# A nanobody against a bacterial putative acyl-carrier protein

The site on this bacterial putative acyl-carrier protein posed a mixed chemical problem. Leucine, valine and isoleucine side chains, on helices and adjoining loops, lay among aspartates and glutamates. A binder had to cover the nonpolar surface while leaving the acidic groups either in water or with polar partners.

Target sequence: MSQRFRPAVREFIAENFLFRADAEIADDQSLLESGVMDSTGVLELIAFLETSYGISIEDEEIIPQNLDSVDAMTNYLARKLPVAA

Starting nanobody: EVQLVESGGGLVQPGGSLRLSCAASGFTFSMFIMSWVRQAPGKGLEWIGRINYKGRTKYNPSLKSLVTISRDNSKNTLYLQMNSLRAEDTATYYCARADLLTILLGGDGIDALDYWGQGTTVTVSS

Here is the predicted structure of the unmutated complex.
């Protein structure tokens, strides 16, 4: 389930928040607590998710439970993009 | 640098209608949540509502029937349509941009606004 989103989400975070090649972040690690999330980063994250997956992120969905880690984002995407027949 | 410039204020008769505009520059307008706020003379700030980047709106329940917020992302412009205006709607009206990090952290209403315009004054004559 989450595997179909995880590679792209990890790549986005590495390229746009973790500009160092030797930096690692665990899939459950908080982006807010890691200090890598700022106002521009939230904007770019939302733009990435909407553009890459063709979804619409509601104001009420801009919460840490949906966006604050690789795990959070992949679980959020699975809810927005269920597998269809 | 972020700039928000309101226009369209002026004198209007009771029962009248008015559309305010807010010209935005210095940021990617189409990606931001935008809000309208007003301040009547001698009163505190009153949040009117907001519009998100895809056009969904949320309003102050006490004003919901009187106002409509819209945006034109091709013109970087935010709008406030006001109808059935009354003397109590006399105020300075401000355009403001929401800070997405503050929203992520649970901020709402006026507390989420990081850049403000200078305001445009609406006077409803009796």
């Amino acid at each position: 389930m989450s595997q179909r989103f995880r590679p792209a989400v990890r790549e986005f975070i590495a390229e746009n928040f973790l500009f160092r090649a030797d930096a690692e972040i665990a899939d459950d690690q908080s982006l807010l607590e890691s200090g890598v999330m700022d106002s521009t980063g939230v904007l770019e994250l939302i733009a990435f998710l909407e553009t890459s997956y063709g979804i619409s992120i509601e104001d009420e969905e801009i919460i840490p439970q949906n966006l604050d880690s690789v795990d959070a984002m992949t679980n959020y995407l699975a809810r927005k993009l269920p597998v269809a027949a | 640098e972020v700039q928000l410039v309101e226009s369209g204020g002026g004198l209007v008769q009771p029962g009248g209608s008015l559309r305010l505009s807010c010209a935005a520059s210095g940021f990617t307008f189409s990606m931001f949540i935008m809000s309208w706020v007003r301040q009547a003379p001698g009163k505190g700030l009153e949040w009117i509502g907001r519009i998100n980047y895809k056009g969904r709106t949320k309003y102050n329940p006490s004003l919901k029937s009187l106002v409509t917020i819209s945006r034109d992302n091709s013109k970087n412009t935010l709008y406030l349509q006001m109808n059935s205006l009354r003397a109590e709607d006399t105020a300075t009206y401000y355009c403001a941009r929401a800070d997405l990090l503050t929203i992520l952290l649970g901020g709402d209403g006026i507390d989420a606004l990081d850049y403000w315009g200078q305001g445009t004054t609406v006077t409803v004559s009796s």

All structures and changes in binding described here were computed, not measured. Numbering runs sequentially along each chain and follows no antibody scheme. Every change was made in the binder, and each design was compared with its parent, the best design up to that point.

In the starting model, the binder's CDR1 loop rested on target Leu43 and Ala47, CDR2 met target Glu50, Glu58 and Asp59, and a leucine-rich CDR3 covered much of the nonpolar surface.

## The CDR1 and CDR2 side

With Ile33 changed to Leu and Tyr53 to Trp, the binder was predicted to bind better. Ile33 had only grazed target Asp59 and Ile62, whereas Leu33 packed against Asp59. Tyr53 had touched target Ile46 and Glu50, hydrogen bonding to Glu50 and the Ile57 backbone; the larger indole lay against target Asp59 and Ile62 instead. New packing may have outweighed the lost hydrogen bonds, though the two changes could not be separated here. Both were carried forward.

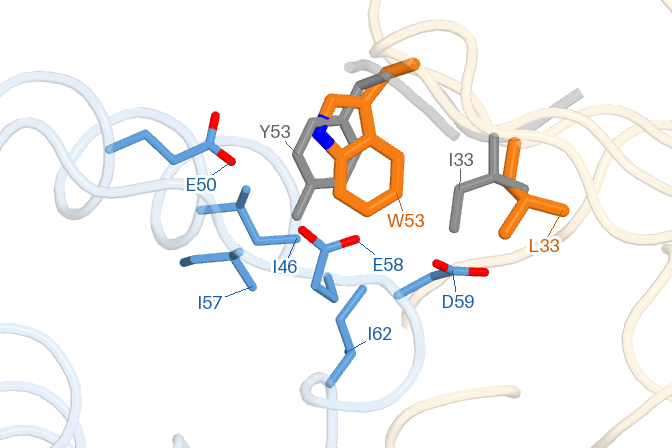
Tyr53 to Trp and Ile33 to Leu near target Glu50, Asp59 and Ile62, with old side chains gray, new ones orange and target residues blue. These views use one predicted model apiece and draw its polar contacts as dashes; the text goes by what most predictions agree on, which may be fewer bonds.

## The CDR3 leucines

When Leu101 was changed to Trp, predicted affinity fell sharply. The leucine had sat against target Asp38, Ser39 and Val42. The variant could not be placed reliably on the target, so it is only an inference that the indole was too bulky.

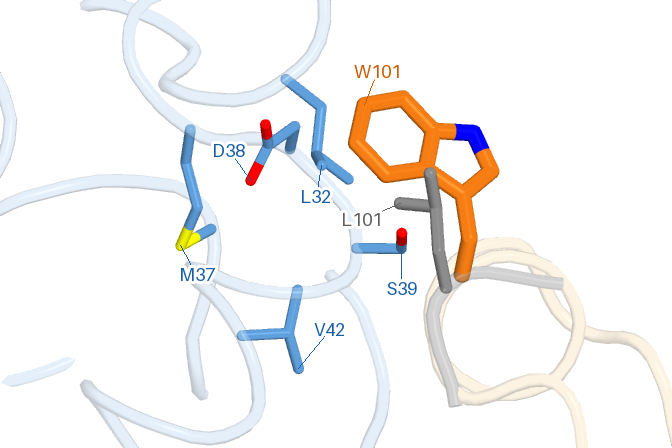
Leu101 to Trp, with target Asp38, Ser39 and Val42.

In the Leu104 to Trp design, modelled binding was far weaker than in the parent. Leu104 had nestled among target Leu32, Met37, Ile62, Ile63, Pro64 and Leu67. No trustworthy binding geometry emerged for tryptophan, whose broad, rigid ring may not have fitted this nonpolar pocket.

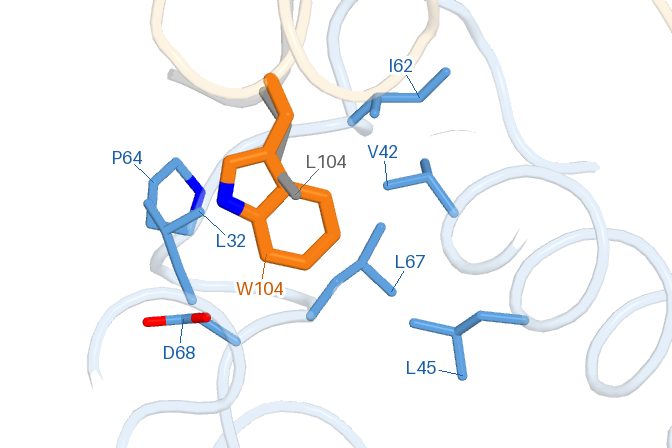
Leu104 to Trp, with target Leu32, Ile62, Pro64 and Leu67.

Changing Leu104 to Pro was predicted to destabilize the complex severely, and the binder's placement was again uncertain. Proline has less reach than leucine and constrains the backbone, so it may have underfilled the pocket or distorted the loop. The parent kept both leucines.

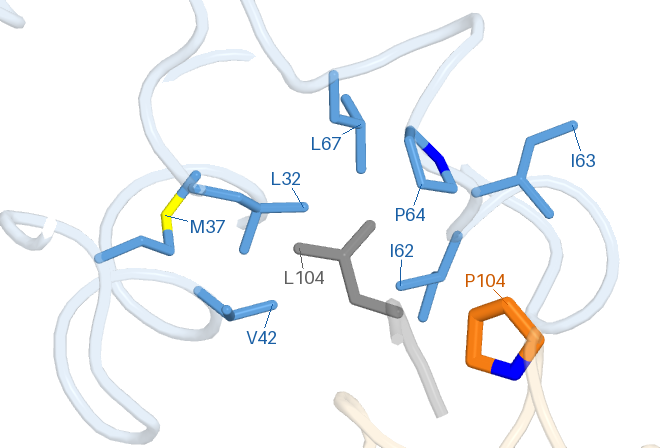
Leu104 to Pro, laid onto the parent's pose, with target Leu32, Met37, Ile62 and Leu67.

## The rim and centre of the site

Together, Phe32 to Val and Arg56 to His left predicted affinity about the same, and neither was kept. Valine gave up the phenyl ring's contact with target Leu43. Histidine replaced salt bridges to target Glu58 and Glu60 with a hydrogen bond to Glu58, while binder Trp53 gained packing against target Ile46. Either the lost contacts mattered little or the new ones made up for them.

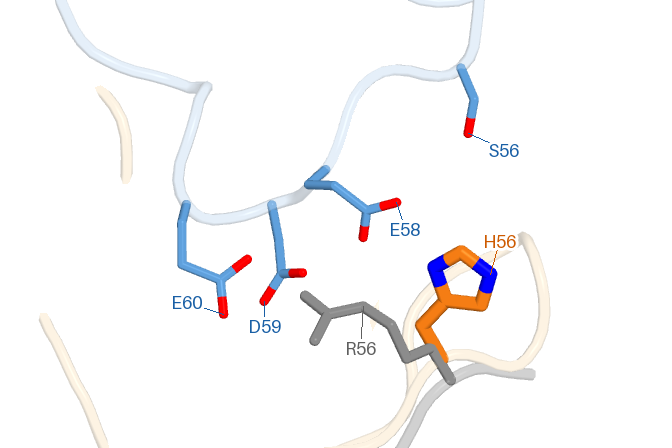
Arg56 to His, with target Glu58, Asp59 and Glu60.

According to the prediction, the design combining Leu100 to Ile with Ile103 to Phe bound better than the parent. Ile100 retained target Val42 and Leu43 and added Ser39 and Ile62, while Phe103 retained target Ile62 and added Asp59. Binder Trp53 shifted from target Asp59 toward Leu43 and Ile46, and binder Phe32 and Leu33 lost their packing on target Leu43 and Asp59, respectively. Fuller coverage around target Ile62 plausibly explained the gain. The pair was carried forward and shares the credit.

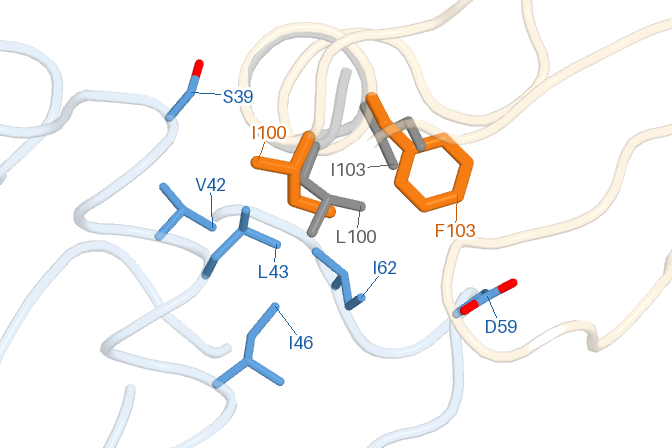
Leu100 to Ile and Ile103 to Phe, with target Val42, Leu43, Asp59 and Ile62.

With Leu105 changed to Glu, the binder was expected to bind about as well as before. Both side chains touched target Leu32. This position was probably exposed enough for glutamate to pack through its methylene groups and keep its charge in water. Leu105 stayed.

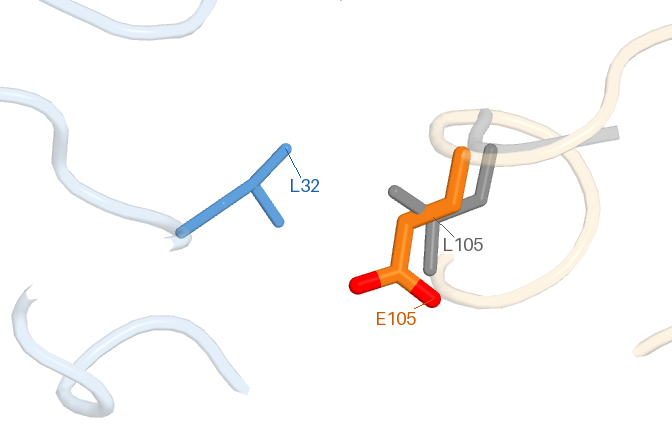
Leu105 to Glu, with target Leu32.

## CDR1 and its CDR3 neighbours

When Leu33 was returned to Ile, predicted affinity rose, and this design became the parent. Either residue only brushed target Asp59, so the effect appeared indirect. Binder Phe32 regained target Leu43, while binder Trp53 left Leu43 to pack against and hydrogen bond with target Glu50. The β-branched isoleucine may have positioned the neighbouring aromatic side chains better.

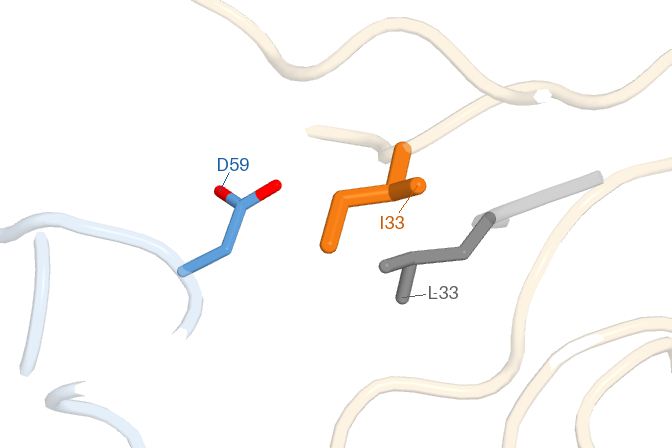
Leu33 to Ile, with target Asp59.

In the Ala98 to Ile design, computed binding was stronger than in the parent, and the change was kept. Neither residue made lasting contact with the target, so contacts did not explain the gain. Firmer support for the base of CDR3 is one possibility.

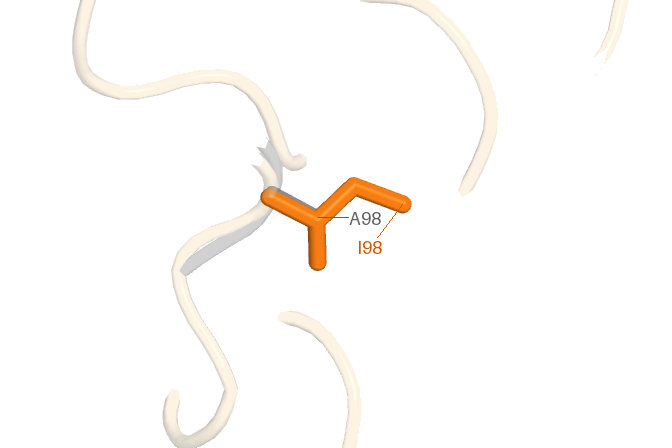
Ala98 to Ile, with no target residue near enough to be drawn.

Changing Phe32 to Tyr left the predicted stability of the complex essentially unchanged. Either ring lay against target Leu43, and the added hydroxyl found no partner on the target. Binder Leu104 lost touch with target Leu32 at no evident cost. Phe32 remained.

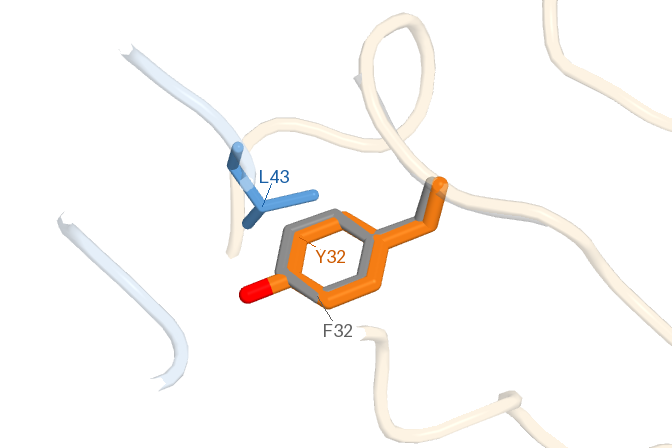
Phe32 to Tyr, with target Leu43.

Pairing Met31 to Ile with Phe103 to Leu badly compromised predicted affinity. Ile31 still met target Leu43, but Leu103 scarcely reached target Ile62 and lost Asp59. Binder Leu101 also parted from target Met37. Loss of the ring's broad surface was the more visible difference, although neither change was tested alone.

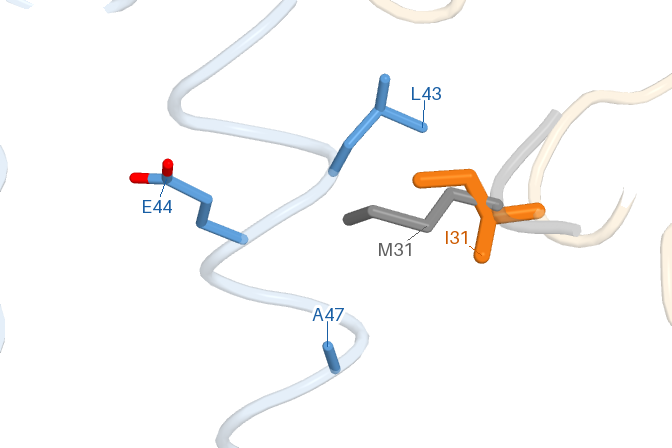
Met31 to Ile, with target Leu43, Glu44 and Ala47.

## The target stretch from Glu58 to Asp68

The prediction placed the Asn52 to Lys design far below the parent. Asparagine had packed against target Asp59 and hydrogen bonded to it. Lysine still touched that residue but bonded to its backbone, and the salt bridge from binder Arg50 to Asp59 disappeared, as did the contacts of binder Trp53 with target Glu50. Despite its complementary charge, the longer side chain seemed to disrupt an existing polar network.

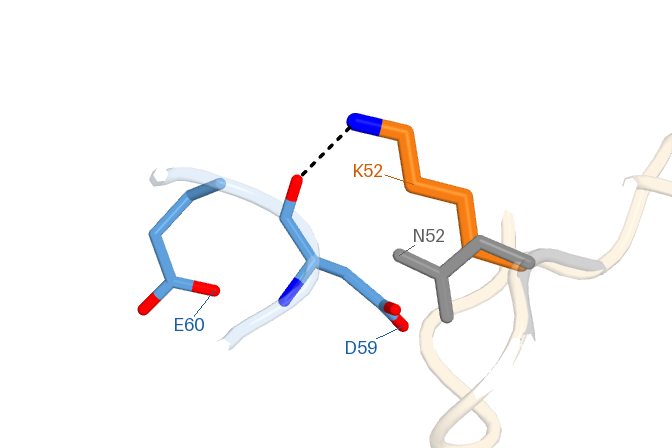
Asn52 to Lys, with the parent laid onto the new pose, beside target Asp59 and Glu60.

With Phe103 changed to Leu and Leu104 to Phe, the binder was predicted to bind far worse. Leu103 again lost target Asp59 and only skimmed Ile62. Phe104 kept the leucine's partners and added target Met37 and Asp68. However, binder Asp99 lost its hydrogen bond to target Ser39, and binder Leu101 moved from target Met37 and Asp38 to Leu32. The ring may have widened its own reach by displacing the rest of the loop.

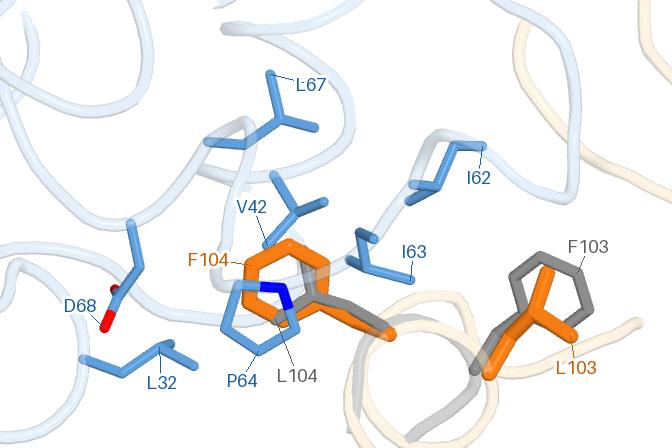
Leu104 to Phe and Phe103 to Leu, with target Leu32, Ile62, Leu67 and Asp68.

When Arg56 was changed to Val, predicted affinity held steady, and the parent was retained. The salt bridge to target Glu58 gave way to marginal contact with Asp59, against which binder Arg50 now also packed. As with histidine earlier, the bridge appeared dispensable, perhaps because water competes well for exposed charges.

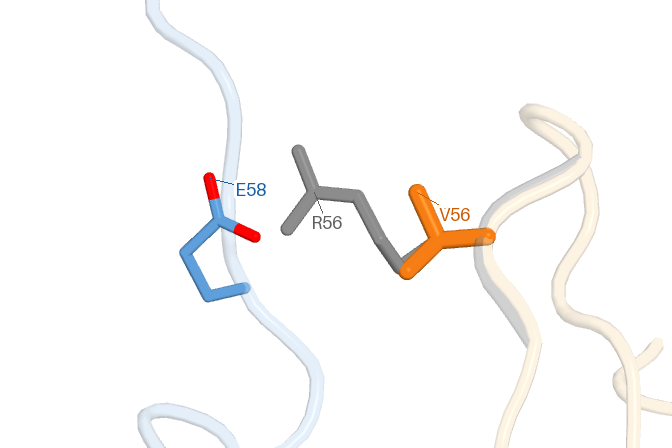
Arg56 to Val, with target Glu58.

## The target helix from Ser39 to Glu50

In the Phe32 to Trp design, modelled binding was weaker than in the parent. The indole still lay on target Leu43. Binder Leu104 lost target Leu32, but that had also happened harmlessly with tyrosine, so the contacts left the decline unexplained. Tryptophan may have exceeded the room available to the smaller residues tried there.

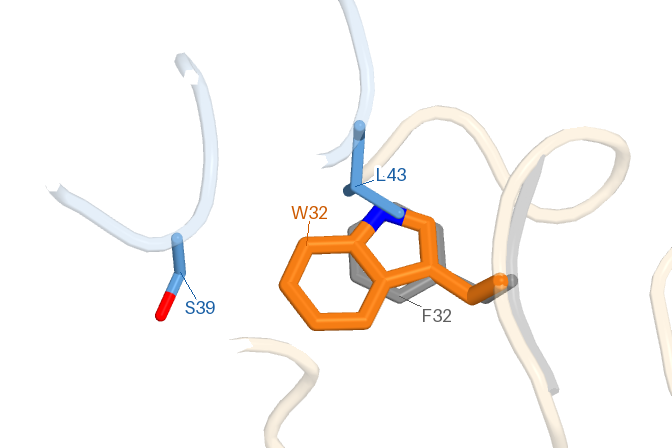
Phe32 to Trp, with target Ser39 and Leu43.

Changing Trp53 to Thr left the complex about as stable in the prediction. Threonine made no persistent target contact, giving up packing on Ile46, Glu50 and Ile62 and the hydrogen bond to Glu50. Binder Lys54 exchanged its hydrogen bond to target Ser56 for packing, and binder Leu104 lost target Leu32. Trp53 stayed, but its extensive contacts apparently brought little net benefit in this parent.

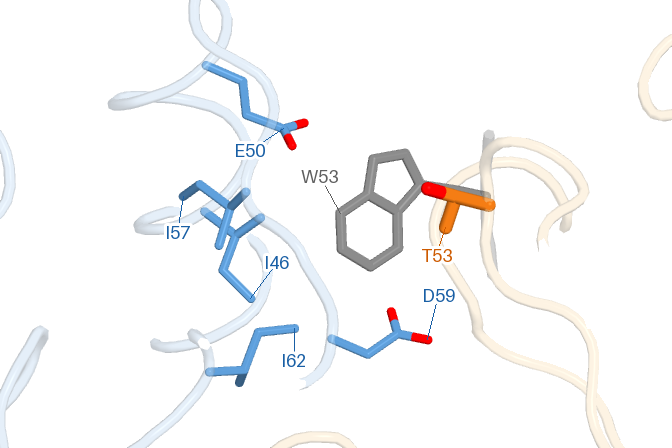
Trp53 to Thr, with target Ile46, Glu50 and Ile62.

Combining Ile100 to Val with Leu104 to Phe cut predicted affinity steeply. Valine, one carbon smaller, held target Ser39, Val42 and Leu43 but no longer reached Ile46 or Ile62. Phe104 added target Met37, Val42 and Asp68. Once more, binder Asp99 lost its bond to target Ser39, and binder Leu101 slid from target Met37 and Asp38 to Leu32. Seeing this rearrangement in both Phe104 designs suggested that the ring caused it, without establishing its share of the loss.

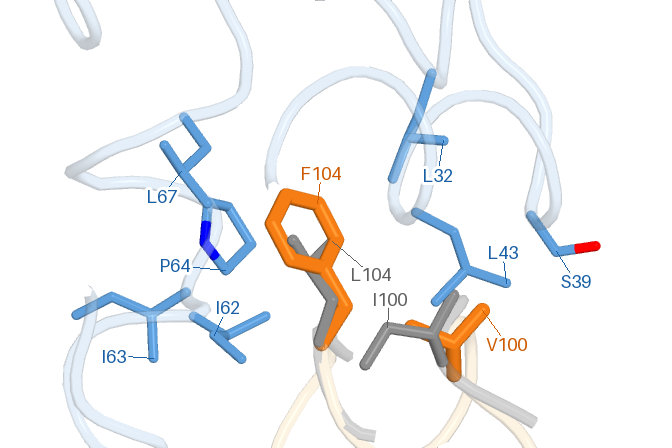
Leu104 to Phe and Ile100 to Val, with target Ser39, Leu43, Ile62 and Leu67.

According to the prediction, Met31 to Ile together with Ile100 to Val gave far worse binding than the parent. Ile31 preserved contact with target Leu43, Val100 again fell short of target Ile46 and Ile62, and binder Leu104 gained target Val42. Poorer filling at position 100 was a plausible cause, but a cost from Ile31 could not be excluded.

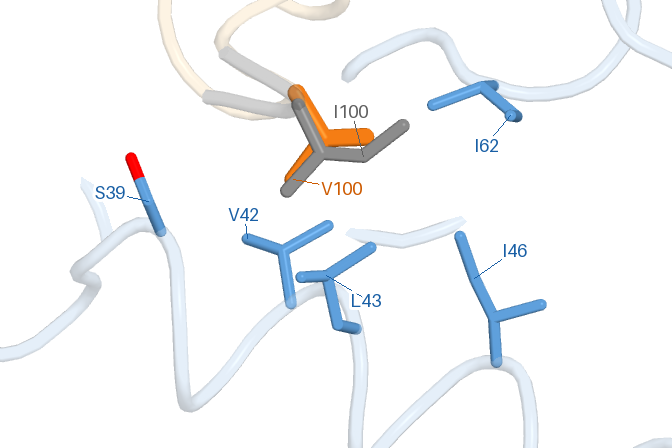
Ile100 to Val, with target Val42, Leu43, Ile46 and Ile62.

## The whole interface

The best design overall was the parent established by Ala98 to Ile, which also carried Tyr53 to Trp, Leu100 to Ile and Ile103 to Phe. It was predicted to bind far better than the starting nanobody, and its interface was modelled with confidence.

Final sequence: EVQLVESGGGLVQPGGSLRLSCAASGFTFSMFIMSWVRQAPGKGLEWIGRINWKGRTKYNPSLKSLVTISRDNSKNTLYLQMNSLRAEDTATYYCARIDILTFLLGGDGIDALDYWGQGTTVTVSS

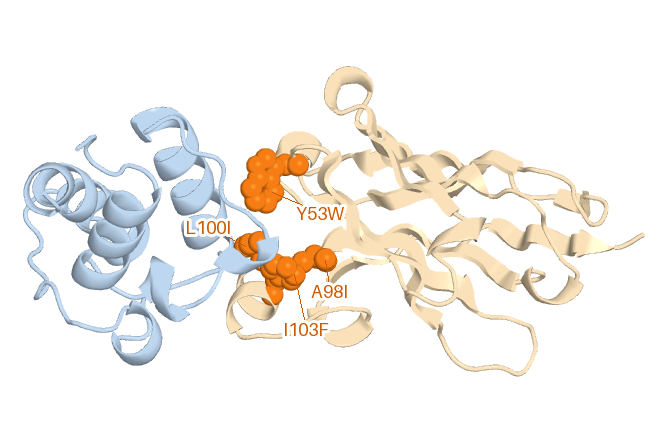
The final complex, with the target pale blue, the binder pale orange and side chains that differ from the start as orange spheres.

The predictions favored a closely fitted, nonpolar CDR3. Binder Ile100 spanned target Val42, Leu43, Ile46 and Ile62, aromatic Phe103 covered target Asp59 and Ile62, and Leu104 occupied the pocket by target Pro64 and Leu67. Binder Leu101 and the hydrogen bonding Asp99 held the region around target Ser39. At target Asp59, the preferred arrangement was a short polar Asn52 beside a charged Arg50 on the binder. Isoleucine was favored at binder positions 33 and 98 despite little or no target contact.

Binder positions 53, 56 and 105 tolerated quite different side chains, and position 32 accepted tyrosine. The predictions argued against tryptophan at 32, 101 or 104, proline at 104 and lysine at 52. They also disfavored every design containing Ile31, Val100, Leu103 or Phe104, although those changes were examined only in pairs.